Mutating an antibody Fv against an Rrf2 family regulator

The starting design is an antibody Fv that sits against a helical patch and neighbouring loops of an Rrf2 family transcriptional regulator from unclassified Planctomycetota. All structures and binding effects here are computed, and would need experiments to confirm them.

Target: MKINQDFTMSVETILFLKQRKNSDYLQASEIAKALNFSVGYLQKVIQMLSRQGIVECKRGRIGGVRIRARMVTLLDLWKATCGDFNSADPGLAVMKRPLKAFADSMSKVVLYSKK

Starting design: VH: EVKLEESGGGLVQPGGSMKLSCVASGFSFNWTNMNWVRQSPEKGLEWVAEIMFGLYREVTYYAESVKGRFTISSDKSKRSVYLQMNNLRAEDTGIYFCSLQDDDGMYWGQGTLVTVSS VL: QAVVTQESALTTSPGETVTLTCRSSTGAVIDDHYANWVQEKPDHLFTGLIGGTSDRFPGVPARFSGSLIGDKAALTITGAQTDDEAIYFCALRLSKGWVFGGGTKLTVL

A model of the two together, with the target as the first chain:
């Protein structure tokens, strides 16, 4: 089974930023080097997270990326990178229960929480 | 249960080299931080180096006093973290501990003594 | 690099409440500095007590608590016991590394 690369990259990015235990801004190029990502692709994923308020970006030499949200769940990252579960294709009505169970499970996985 | 065991310390002359090992068990390396911390009577506890384990890559940081001389590395298949120490100085003398912190705890080994003396 | 300062020694009595503090030369200690507290007993026995300012590690007695008081991180021992006599270190996450304080020797008489 293949998982969306935007989603997996977002998970690794959040866990890396949490693991640093440092809330200073970090340049996207440094994150990309640490995680061996393409800088350009990582910047695309960072923009997805920024649009959802999960991270914030600051320009300049002392700028970069940091976590903005007080809590980040696996569901938050899925919605930011893969879209909302509200897409109701009538041909996929059988998927409503499985998708709700999936979303409920992901909402319980807390990757980051600020006190 | 998490267990950390350091080894490789001993007596070494200034300018010499030494490699410390820390064997770790009872946890997954993924998303953990392992550190070398040293203790001396004169300076107390001093952080030396950190290796941050992700899924695919490791990120390392060093104290300014050891940057360029010390290298932290790992071998996940042997469940080990290493500290290669080059160009040793008298002020590097101390007991070296490996330490692990994750969300559920902080764990320390029992230390290995490094003595840098003529 | 930044300096982290602790009281060098404190004396308390069994049953009393004592508070150890941890100050940073770079300014106020905040939650983002991930203040950790570690106990050292004889023969280099280190035990982690508190992480992330206030999170007590599993197995640590409830009499140990962490907080921020003013501009400092604090470790409070409520109802000190004779076996709490030890050296207590704080560590702060500053920049990309850890900075340890000099340690507080707590005597329980």
């Amino acid at each position: 089974m293949k998982i969306n690369q935007d989603f997996t990259m977002s998970v690794e990015t959040i866990l890396f930023l949490k693991q640093r235990k440092n809330s200073d801004y970090l340049q996207a190029s440094e994150i990309a080097k640490a995680l061996n990502f393409s800088v350009g692709y990582l910047q695309k994923v960072i923009q997805m997270l920024s649009r959802q308020g999960i991270v914030e970006c600051k320009r300049g030499r002392i700028g970069g990326v940091r976590i903005r949200a007080r809590m980040v769940t696996l569901l938050d990252l899925w919605k930011a990178t893969c879209g909302d579960f509200n897409s109701a294709d009538p041909g996929l009505a059988v998927m409503k229960r499985p998708l709700k169970a999936f979303a409920d499970s992901m909402s319980k996985v807390v990757l980051y929480s600020k006190k | 249960e998490v267990k950390l065991e350091e080894s490789g310390g001993g007596l070494v002359q200034p300018g010499g080299s030494m490699k410390l090992s820390c064997v770790a068990s009872g946890f997954s390396f993924n998303w953990t931080n392992m550190n070398w911390v040293r203790q001396s009577p004169e300076k107390g506890l001093e952080w030396v180096a950190e290796i941050m384990f992700g899924l695919y890559r490791e990120v390392t940081y060093y104290a300014e006093s050891v940057k360029g001389r010390f290298t932290i590395s790992s071998d996940k298949s042997k469940r080990s973290v290493y500290l290669q120490m080059n160009n040793l100085r008298a002020e590097d003398t101390g007991i070296y501990f490996c330490s692990l912190q994750d969300d559920d705890g902080m764990y320390w080994g029992q230390g290995t003594l490094v003595t840098v003396s003529s | 690099q930044a300096v982290v300062t602790q009281e060098s020694a404190l004396t308390t009595s069994p049953g009393e409440t004592v508070t150890l503090t941890c100050r940073s030369s770079t300014g106020a200690v905040i939650d983002d500095h991930y203040a950790n507290w570690v106990q050292e007993k004889p023969d280099h026995l280190f035990t982690g007590l508190i992480g992330g300012t206030s999170d007590r590690f599993p197995g640590v007695p409830a009499r140990f608590s962490g907080s921020l008081i003013g501009d400092k991180a604090a470790l409070t021992i409520t109802g000190a016991q004779t076996d709490d006599e030890a050296i207590y270190f704080c560590a702060l996450r500053l920049s990309k590394g850890w900075v340890f304080g000099g340690g507080t020797k707590l005597t329980v008489l």

HC and LC mark the binder's heavy and light chains, each numbered sequentially; residues without either prefix belong to the target. HC W31 rests on L15, HC M52 lies against F16, Q19 and R20, and nearby heavy-chain residues hydrogen-bond to Q19. The light chain meets K21 and S23 and forms salt bridges with E30, K114 and K115. Each step mutates the incumbent, the best design so far, and is compared with it.

Problem 1. What does HC W31Y, in CDR-H1, do?

Solution. Computed binding goes up, and the mutation is kept. Tyrosine rests on L15 as tryptophan did, while HC N33 loses its packing against Q19. The smaller ring may fit this helix better, but the contacts do not explain the gain.

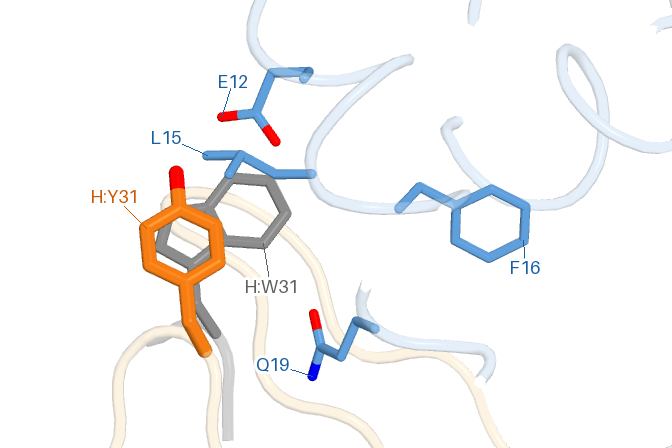
HC W31Y, with the old side chain gray, the new one orange, and target E12, L15, F16 and Q19 blue. In every panel, a dashed line is a polar contact in that particular model; the text goes by what most predictions agree on, which may be fewer bonds.

Problem 2. How does LC G97S, in CDR-L3, fare?

Solution. It is predicted to improve binding and joins the incumbent. Neither residue holds a lasting contact with the target, but the binder shifts. HC Y31 reaches F16, HC E50 pairs with R20, and the hydrogen bonds around Q19 rearrange. Serine may act indirectly, by restricting the loop's flexibility.

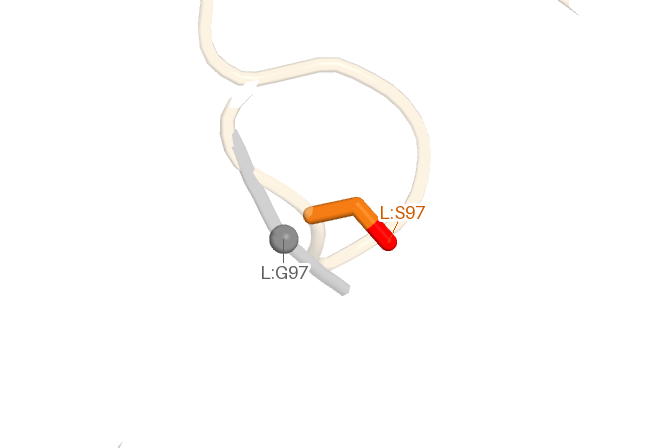
LC G97S, with the old binder laid onto the new pose and no target residue near enough to draw.

Problem 3. What follows from LC K96M, next door?

Solution. It is predicted to be very harmful and is dropped. Lysine lies against D24 and forms a salt bridge with E30; with methionine, the binder cannot be placed reliably. A positive charge probably suits these acidic surroundings.

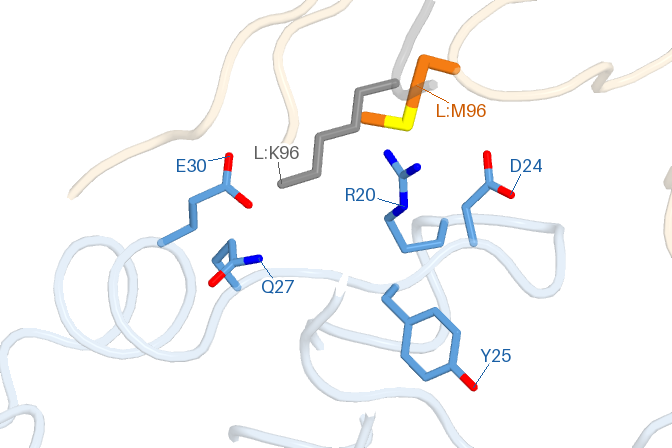
LC K96M beside target R20, D24, Y25 and E30.

Problem 4. LC D32N turns an acid in CDR-L1 into an amide. What happens?

Solution. Computed binding is about unchanged, so the incumbent stays. The salt bridge with R66 gives way to packing on R66 and a hydrogen bond to the N22 backbone, while LC D31 pairs with K114. These gains may offset the loss.

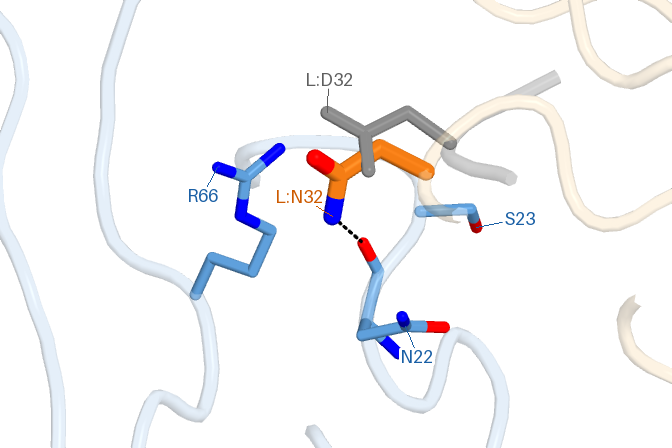
LC D32N beside target N22, S23 and R66.

Problem 5. What comes of combining HC T32V in CDR-H1 with LC R93Y in CDR-L3?

Solution. The pair is expected to reduce affinity greatly and is discarded. HC V32 makes a backbone hydrogen bond to Q19, which threonine only grazed. LC Y93 hydrogen-bonds to R20 and D24 but lacks arginine's salt bridge with D24. That loss is a plausible cause, though this step cannot separate the mutations.

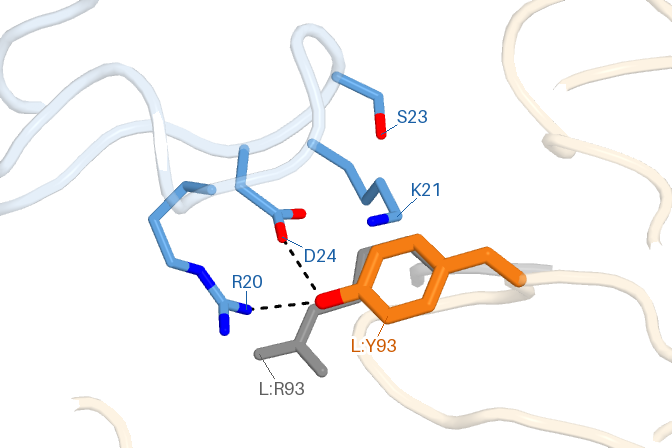
LC R93Y beside target R20, K21, S23 and D24.

Problem 6. How do HC Y31G and HC T32V behave together?

Solution. Computed binding goes down sharply, and neither is kept. Glycine gives up the ring's packing on L15 and F16, and HC N33 loses its backbone hydrogen bond to Q19. HC position 32 only brushes Q19 either way, making the missing ring the likelier cause.

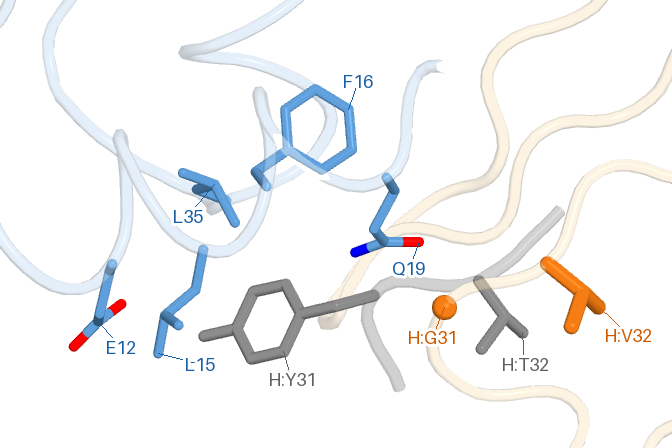
HC Y31G and HC T32V near target L15, F16 and Q19.

Problem 7. What about HC F53L with HC E58I, both in CDR-H2?

Solution. They are predicted to impair binding severely, and the incumbent stands. Beforehand, the HC F53 backbone bonds to Q19 and HC E58 hardly reaches K33; afterwards, no dependable pose emerges. Either side chain might support the loop's shape, but the contacts leave the cause open.

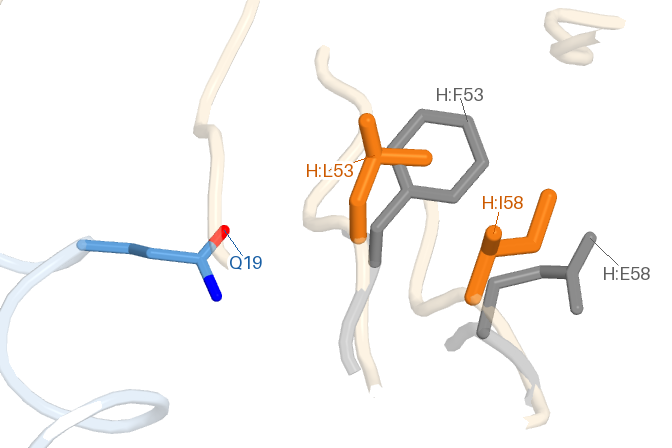
HC F53L and HC E58I with target Q19.

Problem 8. What is the effect of HC D103W, in CDR-H3?

Solution. Affinity is expected to fall, so aspartate stays. In the incumbent it forms a salt bridge with K21, which tryptophan merely skims. Charge seems more useful than bulk beside this lysine.

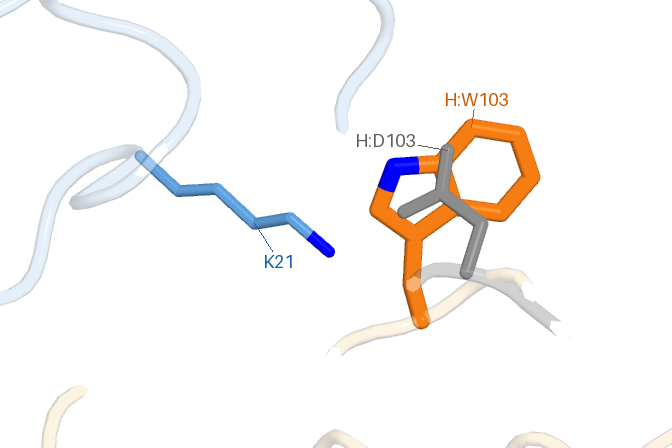
HC D103W beside target K21.

Problem 9. How does CDR-L1 respond to LC D32E with LC Y34M?

Solution. The pair is expected to enhance affinity, and both are carried forward. The longer glutamate keeps the R66 salt bridge and also touches N22. Methionine gives up tyrosine's hydrogen bond to K21 but lies along R20, K21 and S23, perhaps because a flexible chain follows this surface more closely. This step alone cannot divide the credit.

Elsewhere, HC D103 switches from K21 to K18 and LC D31 pairs with K114. LC K96 loses its bridge to E30, so that particular pairing appears dispensable.

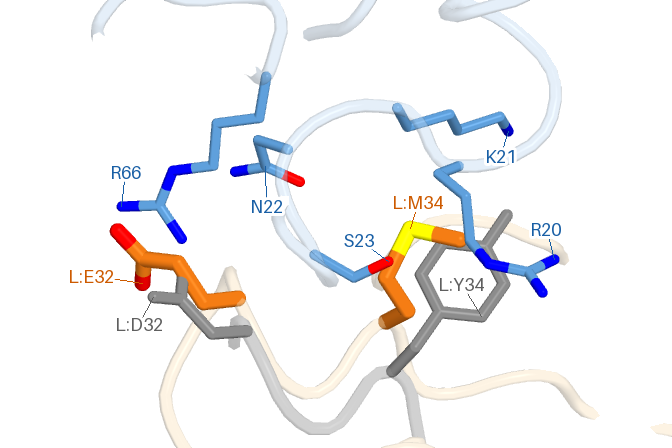
LC D32E and LC Y34M beside target R20, K21, N22, S23 and R66.

Problem 10. What results from HC R57M, in CDR-H2, with LC R93Y?

Solution. Computed binding drops steeply, and the pair is set aside. HC M57 keeps arginine's contacts with K33 and A34 but loses the hydrogen bond to N36. LC Y93 bonds to R20 and again forfeits the D24 salt bridge. Either loss could contribute.

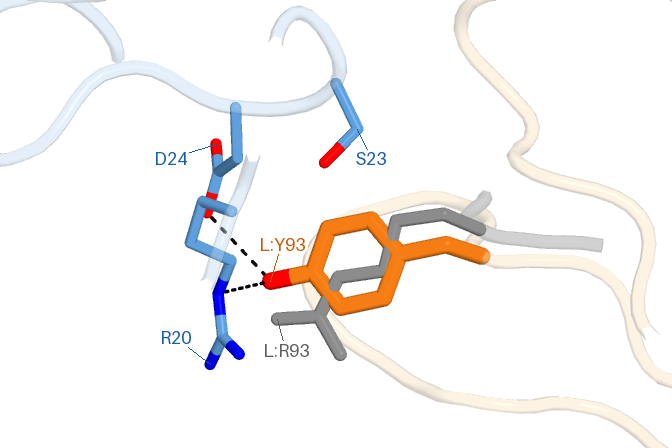
LC R93Y beside target R20, S23 and D24.

Problem 11. What does LC R93Y do alone?

Solution. It is predicted to be very harmful and is rejected. Arginine lies against S23 and pairs with D24, whereas the tyrosine variant finds no convincing placement. Pairing with D24 apparently outweighs the cost of sitting near the positive R20. This mutation could by itself account for steps 5 and 10.

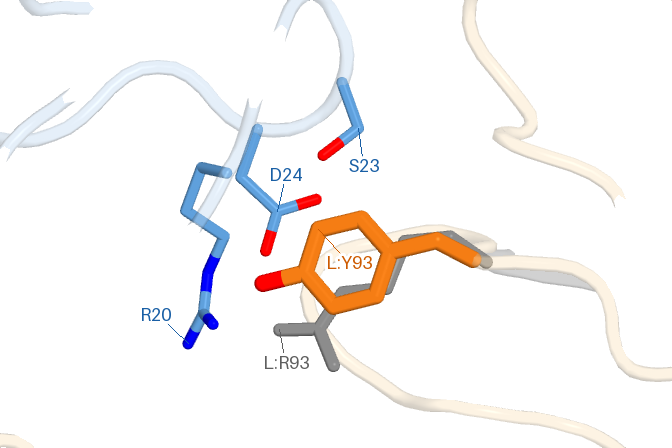
LC R93Y laid onto the earlier design's pose, with target R20, S23 and D24.

Problem 12. LC M34Y restores tyrosine while LC E32 remains. What is the result?

Solution. Computed binding goes down, so methionine is retained. Tyrosine regains its hydrogen bond to K21 but no longer covers R20 and S23. The salt bridges from LC E32 to R66 and LC D55 to K21 also disappear, although HC D103 pairs with K21. Methionine thus contributes in this background, possibly through its broader packing.

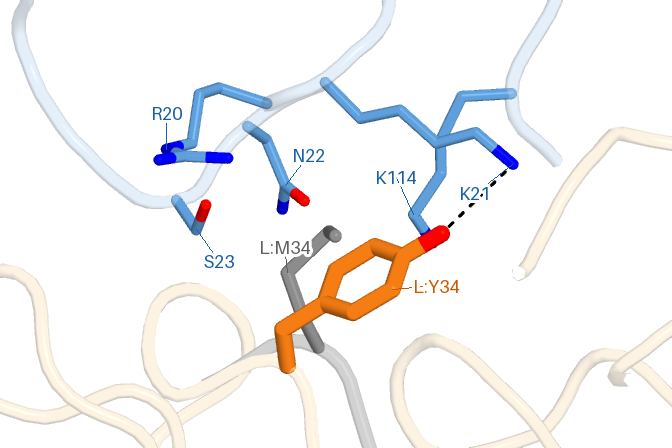
LC M34Y beside target R20, K21, S23 and K114.

Problem 13. How does HC G54F, in CDR-H2, turn out?

Solution. It is expected to reduce affinity markedly, and glycine stays. Glycine scarcely meets F16, A34 and L35, while phenylalanine presses against E12, L15, F16, Q19 and L35. The binder moves, however, taking HC Y31 off L15 and F16 and breaking the HC N33 backbone bond to Q19. The new ring seems to displace better interactions than it supplies.

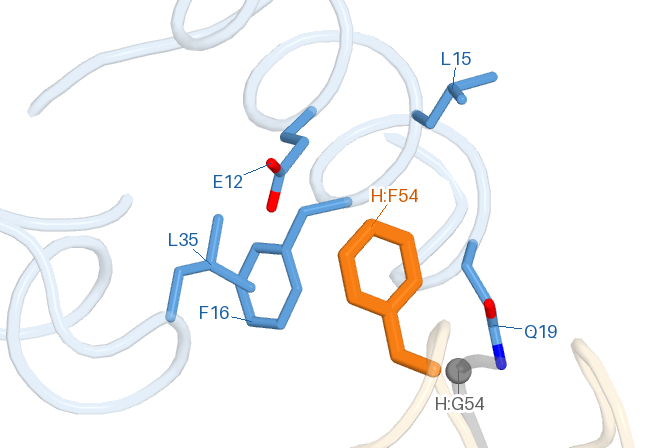
HC G54F, with the old binder laid onto the new pose, near target E12, L15, F16, Q19 and L35.

Problem 14. What does HC T32V do alone?

Solution. It is predicted to be harmless but no real help, and is not adopted. Both of these similarly sized residues only graze Q19. This points to the accompanying mutations as the trouble in steps 5 and 6.

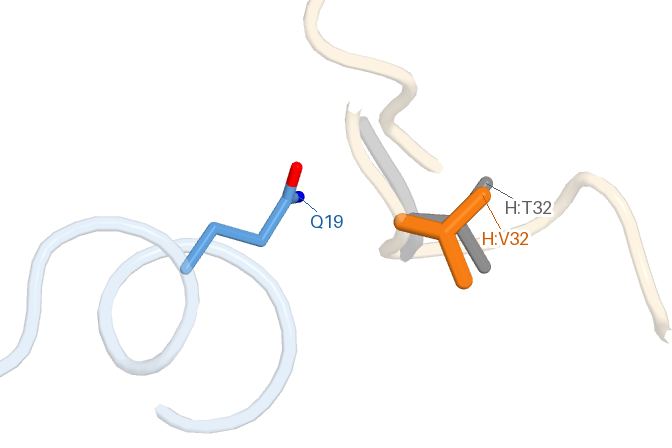
HC T32V beside target Q19.

Problem 15. What happens with HC Y31S?

Solution. Binding is predicted to suffer heavily, so tyrosine remains. Serine leaves L15 and F16 and only brushes Q19, and HC N33 loses its hydrogen bonds to Q19. As with glycine, the result suggests that a large ring both covers the hydrophobic patch and steadies the neighbouring polar contacts.

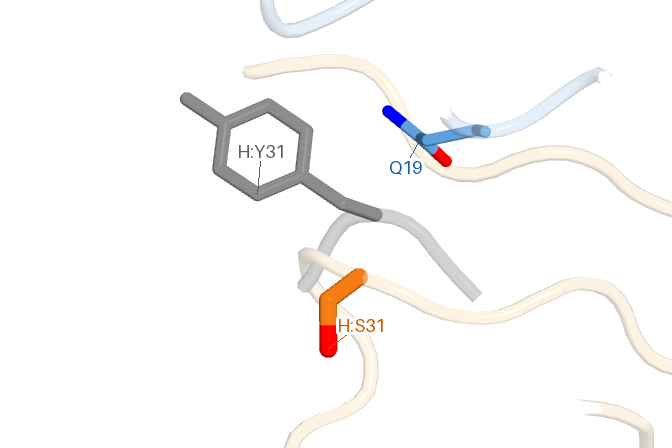
HC Y31S, with the old binder laid onto the new pose, near target Q19.

Problem 16. How does LC E32D fare alongside LC R93Y?

Solution. Computed binding goes far down, and both are dropped. The incumbent pairs these positions with R66 and D24, but the variant has no trustworthy pose to inspect. Since aspartate reached R66 in earlier designs, LC R93Y is the stronger suspect.

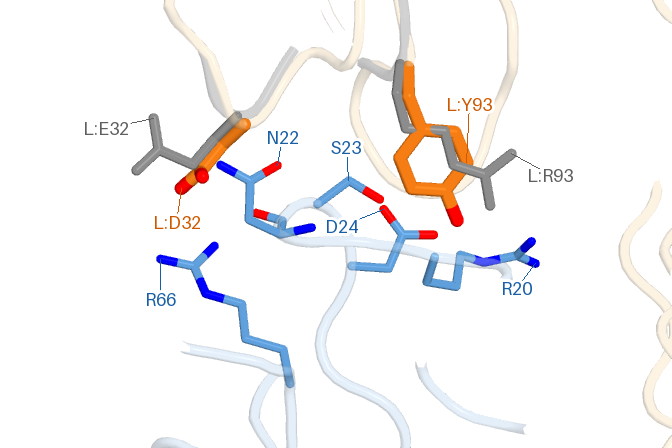
LC E32D and LC R93Y laid onto the earlier design's pose, with target R20, N22, D24 and R66.

Problem 17. What does LC D31L, in CDR-L1, change?

Solution. It is predicted to impair binding and is not kept. Aspartate hydrogen-bonds to N22 and forms salt bridges with R70 and K114. Leucine makes only glancing contact with N22 and K114, and the LC G52 backbone bond to K114 also goes. This basic patch appears to prefer an acid.

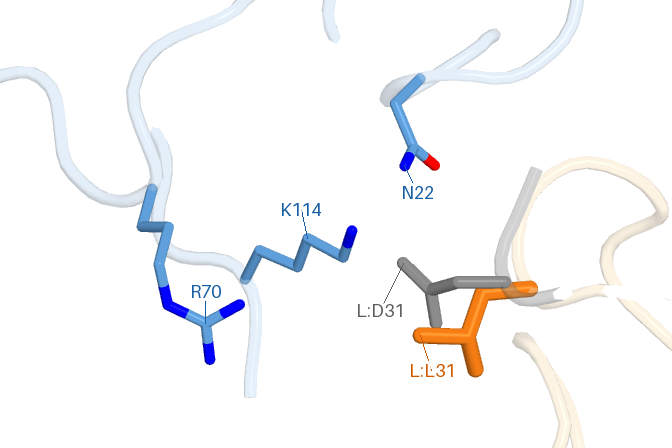
LC D31L beside target N22, R70 and K114.

The best design overall is the incumbent from step 9, carrying HC W31Y, LC G97S, LC D32E and LC Y34M. Its computed binding is far better than the starting design's, and its interface is predicted with confidence.

Final design: VH: EVKLEESGGGLVQPGGSMKLSCVASGFSFNYTNMNWVRQSPEKGLEWVAEIMFGLYREVTYYAESVKGRFTISSDKSKRSVYLQMNNLRAEDTGIYFCSLQDDDGMYWGQGTLVTVSS VL: QAVVTQESALTTSPGETVTLTCRSSTGAVIDEHMANWVQEKPDHLFTGLIGGTSDRFPGVPARFSGSLIGDKAALTITGAQTDDEAIYFCALRLSKSWVFGGGTKLTVL

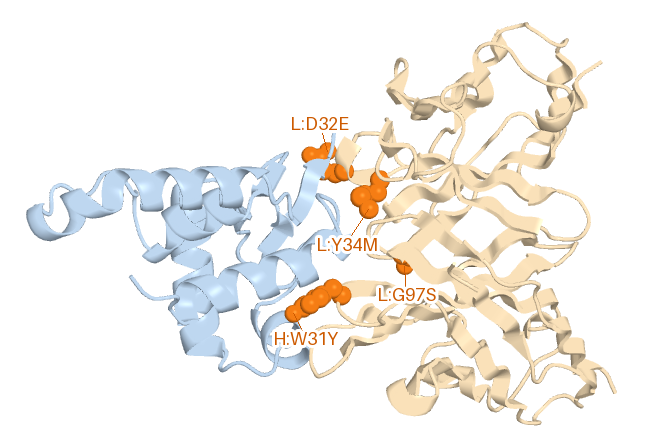
The final complex, with the target pale blue, the binder pale orange, and side chains that differ from the start as orange spheres.

On the heavy chain, the predictions favor an aromatic ring at HC 31 over L15 and F16, with tyrosine the best of those tried. Beside it, HC N33 and the HC F53 backbone hydrogen-bond to Q19, HC M52 supplies packing, and HC E50 pairs with R20. Glycine is preferred to phenylalanine at HC 54, and an acid to tryptophan at HC 103, near K18 and K21. HC 32 accepts threonine or valine.

On the light chain, they favor aspartate at LC 31 facing R70 and K114, methionine at LC 34 along R20, K21 and S23, and serine at LC 97. LC 32 tolerates an acid or an amide near R66, while LC R93 and LC K96 are best left positive beside D24. The changes to avoid, on these predictions, are replacing the charged residues at LC 31, LC 93, LC 96 or HC 103 with hydrophobic or aromatic ones, removing the ring at HC 31, and adding bulk that pushes that ring off its patch.